# Shaping a nanobody interface against thiamine biosynthesis protein S

## The target and its site

The target is thiamine biosynthesis protein S from Rhodophyta, the red algae. The site considered here combines helical residues near its N terminus with helices and loops further along the chain, and presents a mixture of aromatic, aliphatic and charged side chains.

Target sequence: MNYLYLKIAGMNISCKTESKKISVEINGESFNCVSPISLYSLLEYLDFNISTVIIEHNATIISHENLYFVELKNNDKVEVVTIVGGG

Starting nanobody (VHH) sequence: EVQLVESGGGLVQPGGSLTLSCAASGFSLEYSRSAWYRQAPGKKRELVAGIYYNGGKDYADSVKGRFTISRDNAKNSVYLQMNSLRAEDTAVYYCAAKDRLIEDDDDDIYWGQGTLVTVSS

Co-folded model of the target and the binder:
Amino acid sequence: MNYLYLKIAGMNISCKTESKKISVEINGESFNCVSPISLYSLLEYLDFNISTVIIEHNATIISHENLYFVELKNNDKVEVVTIVGGG
Amino acid sequence: EVQLVESGGGLVQPGGSLTLSCAASGFSLEYSRSAWYRQAPGKKRELVAGIYYNGGKDYADSVKGRFTISRDNAKNSVYLQMNSLRAEDTAVYYCAAKDRLIEDDDDDIYWGQGTLVTVSS
């Protein structure tokens, strides 16, 4: 919906002005951030070692090379699970 | 038909510079998220730098301060300026992009075929 509006209504200007605060849940904790932001960028900001984890976004496993292309939305749920084993 | 075509790779000495280019056809980079990735022999492909449609940029820690991503909307192209190159930067560099119009994670991420950068003395 918002993408189609931005595309039709003089897209270049609308893309630059669309910035808003969102809340994302990561492993059960809420984090506030400013949209647009990718899942990759939020995980790097929070100092996760992406190469050592499995990442689920809204119950979908996201491969590491796709993380940058997942745009976070308000109330998104992310689970980060370690794949190397200390138990 | 969607294509991403990288160019500008080559052999360079440590401390040198290269500019990579990625020309897009079949869609607009202005309304896409685009990025450079790299893959060294025996390693997983990793994000190097990305640029949002609003001009926001991200960099891997290993390249911060040395690499700069930019986009030219009139040429429908994205660039990677690589300075202070090191042997560890040797890799095949890939351009990738996703159209913002796709709202879910089940998306068409477009990939180029790659351009080789070799940093060796």

All structures and binding effects described here are model predictions, not experimental findings. Residues are numbered sequentially along each chain, without an antibody numbering scheme. Each design is made from, and compared with, the best one so far, called the parent.

## The binding loops

The first design, A96L+R100F+I109H, is predicted to impair binding. Within CDR3 it enlarges an alanine and replaces an arginine and an isoleucine with rings. Neither it nor the starting nanobody can be placed reliably on the target, so contacts offer no explanation.

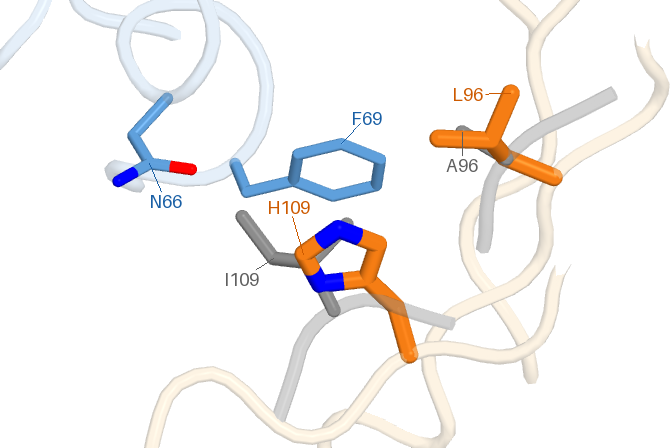
I109H and A96L are shown with target N66 and F69, with old side chains in gray, new ones in orange and target residues in blue. Dashes in these pictures mark polar contacts in a single prediction; a bond that most other predictions lack is treated as absent in the text.

E103D leaves predicted binding about the same. This CDR3 change keeps the negative charge on a shorter side chain, and the binding orientation remains uncertain.

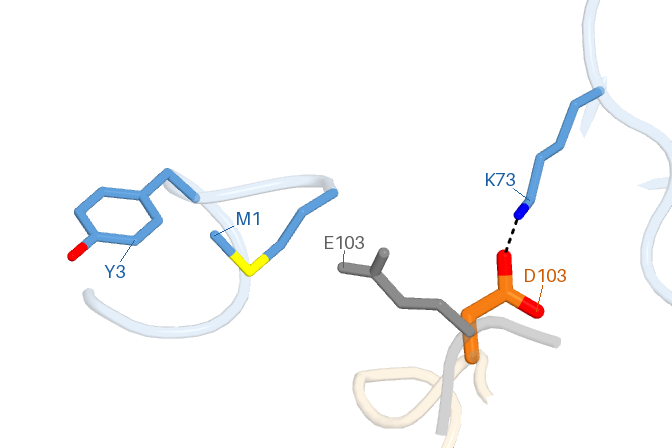
E103D is shown with target M1, Y3 and K73.

With D107G, also in CDR3, predicted binding is essentially unchanged. Glycine removes a charge and allows more backbone freedom, but no dependable pose emerges.

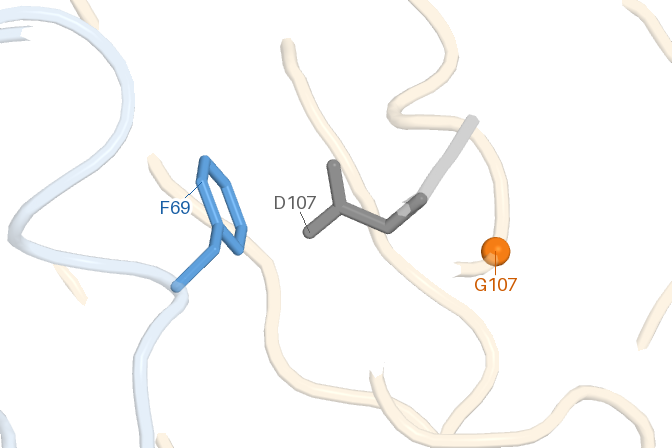
D107G is shown with target F69.

The combination E30H+D58T+I109D is predicted to impair binding. It removes acids from CDR1 and CDR2 and adds one to CDR3. With the complex still poorly defined, the cause is unclear.

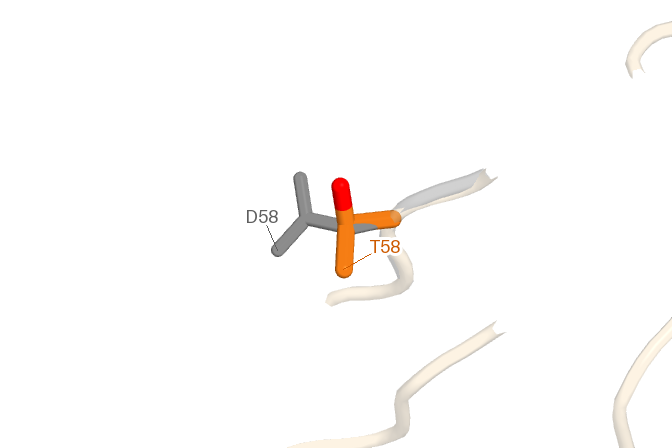
D58T is shown with the parent laid onto the new pose.

In CDR1, A35I is predicted to impair binding. The branched side chain may need more room than this position offers, although there are no trustworthy contacts to confirm it.

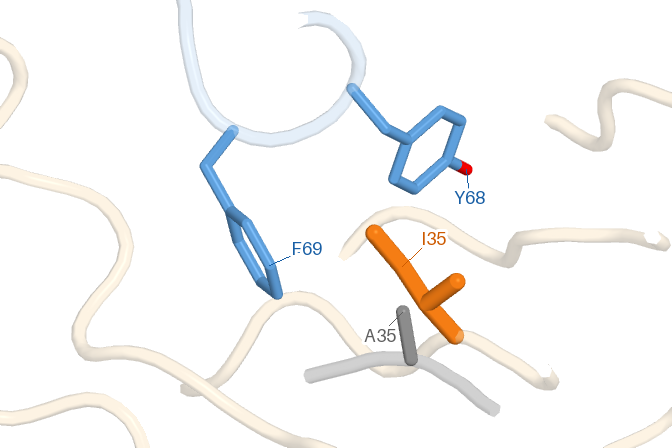
A35I is shown with target Y68 and F69.

In CDR2, Y52N is predicted to improve binding, and this design replaces the starting sequence as the parent. The nanobody now adopts a well-defined pose, in which N52 only grazes target P36 and Y68. Such light contact suggests that the benefit lies in removing the bulky ring, perhaps letting neighboring residues reach the target.

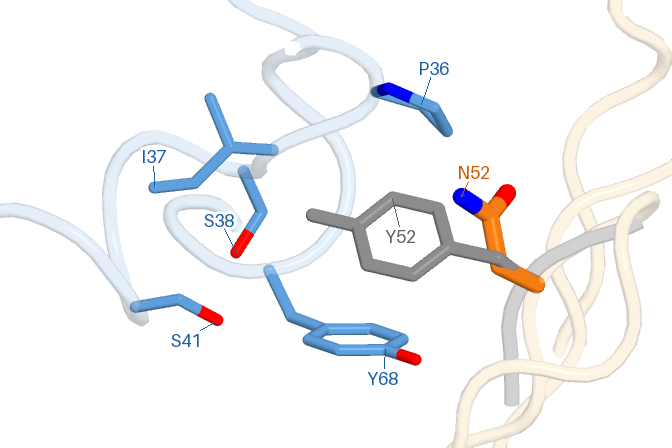
Y52N is shown with target P36, I37, S38, S41 and Y68.

## The surface around target E71

R33I+Y53F+D106G is predicted to impair binding. In the parent, R33 of CDR1 lies against target S38, Y68 and F69, donates a hydrogen bond to the backbone of target Y68 and forms a salt bridge with target E71. Isoleucine packs against target Y68, F69 and E71 but makes neither polar interaction. In CDR2, F53 still meets target P36 but lacks the hydroxyl that bonded to target E71. Position 106 in CDR3 has no lasting contact in either form. Losing both polar links to target E71 is a plausible cause, though the changes are not separated.

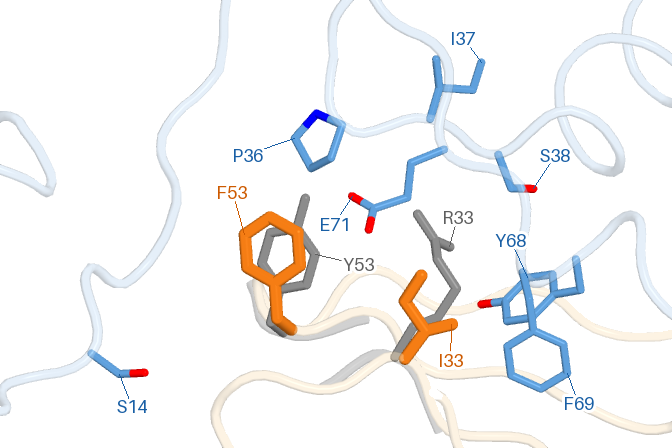
R33I and Y53F are shown with target P36, S38, Y68, F69 and E71.

On its own, R33N is predicted to impair binding. Of the arginine's partners, asparagine keeps only target F69. The pose shifts, and binder Y53 loses its contact with target P36 and its hydrogen bond to target E71. Arginine's reach and charge, which both replacements lack, appear to hold this region in place.

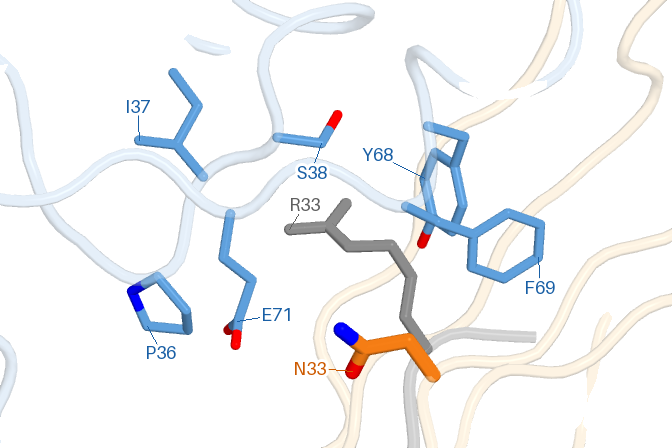
R33N is shown with target P36, S38, Y68, F69 and E71.

The CDR3 change R100M is predicted to improve binding and is carried forward. Arginine only brushes target M11, S14 and T17, whereas methionine rests against target E71. A flexible, uncharged chain may fit better along that glutamate's aliphatic portion. The gain comes despite the loss of binder R33's hydrogen bond to the target Y68 backbone.

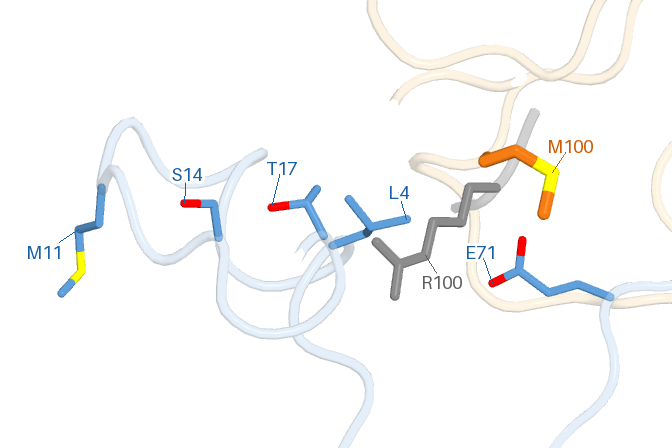
R100M is shown with target M11, S14, T17 and E71.

## The target's N-terminal region and K73

Y31T+A96T makes little difference to predicted binding, and the parent is retained. In CDR1, threonine gives up the tyrosine's contact with target K7, while position 96 in CDR3 meets target F69 with either side chain. Both changes may be tolerated, or their effects may cancel.

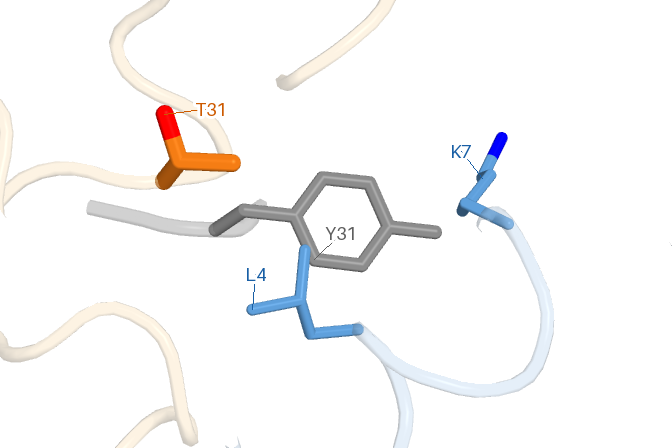
Y31T is shown with target L4 and K7.

Applied to the present parent, E103D has no appreciable effect on predicted binding. Neither acid holds a persistent contact with the target.

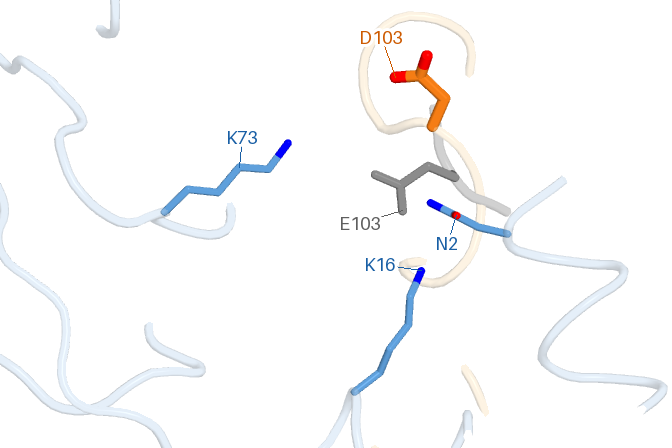
E103D is shown with target N2, K16 and K73.

The pair I102Y+E103D is predicted to improve binding and becomes the parent. Neither old residue engages the target steadily, but Y102 now lightly touches target K16 and D103 forms a salt bridge with target K73. Binder Y31 also gains contact with target I13, and the backbone of binder M100 hydrogen-bonds to target K16. Since E103D alone is neutral, the tyrosine seems necessary, perhaps arranging CDR3 so that the acid reaches its partner.

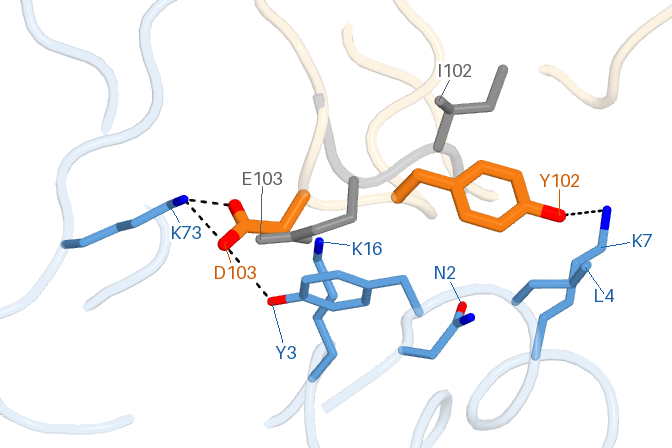
I102Y and E103D are shown with target residues including K7, K16 and K73.

Changing that aspartate through D103T is predicted to impair binding. Uncharged threonine loses the salt bridge to target K73, and the new contacts of binder Y31 and M100 disappear too. With Y102 present, the aspartate therefore seems to support the interface beyond its own position.

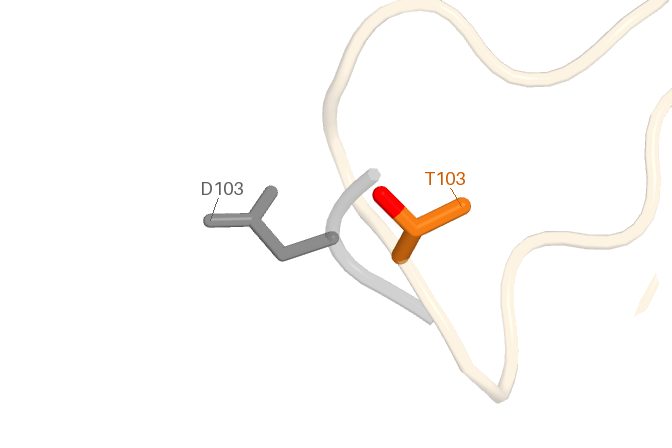
D103T is shown with the parent laid onto the new pose.

Together, G56S+L101S+D107G are predicted to improve binding, and all three pass into the parent. In CDR3, L101 contacts target I13, while the smaller S101 fits against target A9 and I13 and makes a backbone hydrogen bond to target N12. Binder Y31 additionally reaches target G10. Position 56 in CDR2 skims target Y68 before and after, and position 107 remains without a stable partner. The contacts point to serine allowing a closer approach to the helix, but no design isolates it.

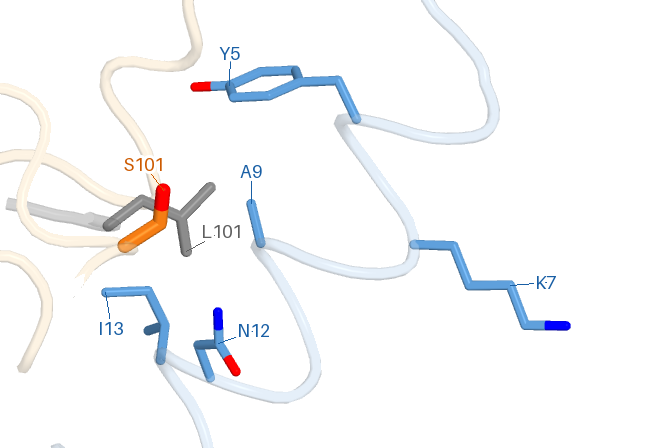
L101S is shown with target A9, N12 and I13.

N54L+S101L is predicted to impair binding. In CDR2, L54 keeps contact with target P36 and adds target T17, but L101 only grazes target Y3, I13 and K16 and lacks the bond to target N12. Binder Y31 and M100 lose their packing against target G10 and E71, respectively. Binder R33, bonded again to the target Y68 backbone in the parent, exchanges that bond for another to the same residue. Bulk at position 101 may disturb the fit, although L54 could contribute.

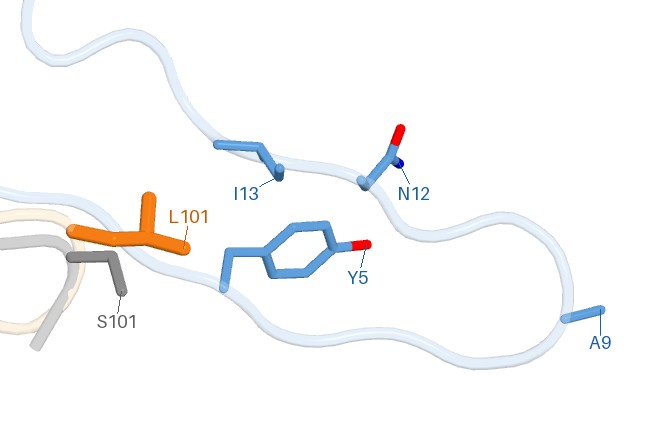
S101L is shown with target Y5, A9, N12 and I13.

The design F27S+S101L is also predicted to impair binding. In CDR1, position 27 loses its faint contacts with target M1 and Y5. Binder L101 leaves the serine's partners and, along with Y102, settles against target I8. Binder Y31 parts from target G10 and I13, and M100 loses its backbone bond to target K16. Both designs that restore leucine thus suggest a preference for a small residue, though each carries a second change.

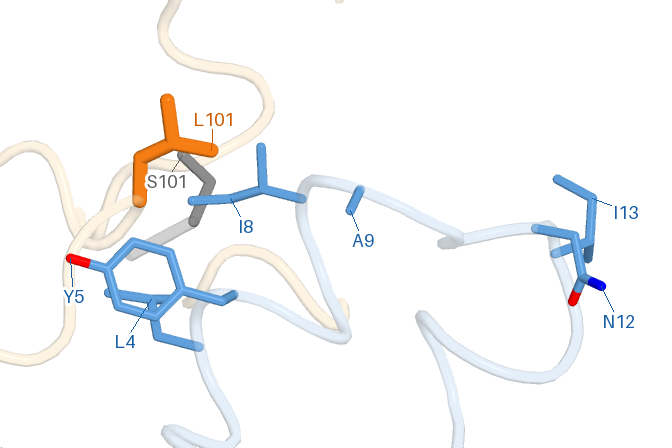
S101L is shown with target I8, A9, N12 and I13.

## Around target Y5 and F69

S28A+K98Y is predicted to impair binding severely. In CDR1, A28 loses the backbone hydrogen bond that S28 makes to target Y5. In CDR3, Y98 lies against target F69 as lysine does, yet binder Y53 loses both its packing and its hydrogen bond with target E71, and binder Y31 separates from target G10. The rigid ring may displace neighboring loops, but its effect cannot be separated from that of S28A.

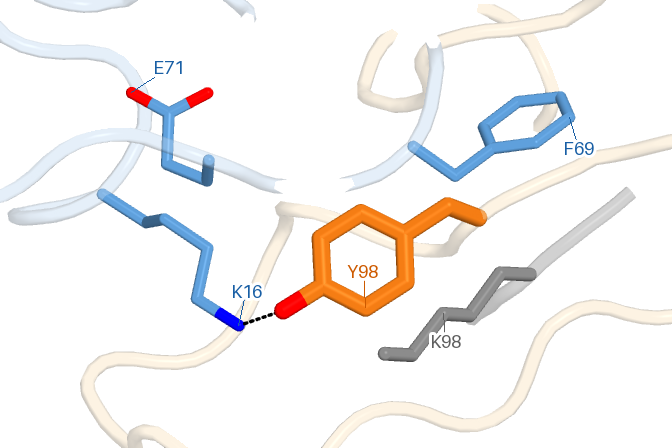
K98Y is shown with target K16, F69 and E71.

## The interface as a whole

The best design carries Y52N+G56S+R100M+L101S+I102Y+E103D+D107G. Together these changes are predicted to improve binding greatly over the start, and the interface is modelled with confidence.

Final sequence: EVQLVESGGGLVQPGGSLTLSCAASGFSLEYSRSAWYRQAPGKKRELVAGINYNGSKDYADSVKGRFTISRDNAKNSVYLQMNSLRAEDTAVYYCAAKDMSYDDDDGDIYWGQGTLVTVSS

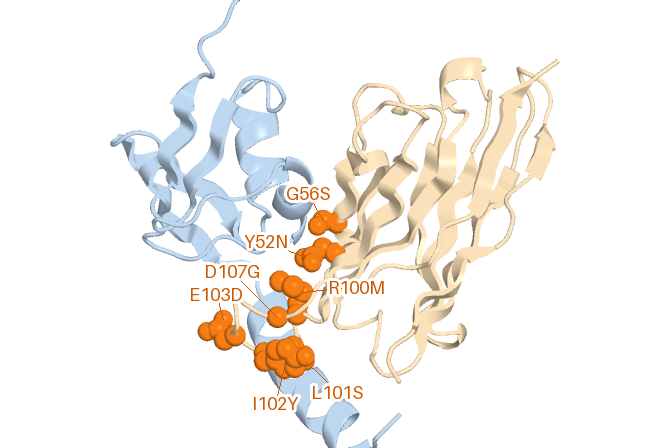
The final complex is shown with the target in pale blue, the binder in pale orange and side chains that differ from the start as orange spheres.

The predictions favor a binder that covers target Y68 and F69 while offering polar partners to target E71. Binder R33 does both through its length and positive charge, and Y53 adds a hydroxyl for that glutamate. Binder A35, L47, A96, K98 and I109 line the aromatic pair, while framework Y37, R45 and W111 meet target E65, contacts that no change tests directly.

Among the changed binder positions, the predictions favor a compact asparagine at 52, an uncharged, flexible methionine at 100, and tyrosine at 102 together with an aspartate at 103 that pairs with target K73. Less certainly, they favor a small residue at 101, which joins binder Y31 against the target's N-terminal helix. They argue against shortening and neutralizing binder R33 or removing the charge of D103, and more tentatively against added bulk at 35. The change they disfavor most is the combination S28A+K98Y.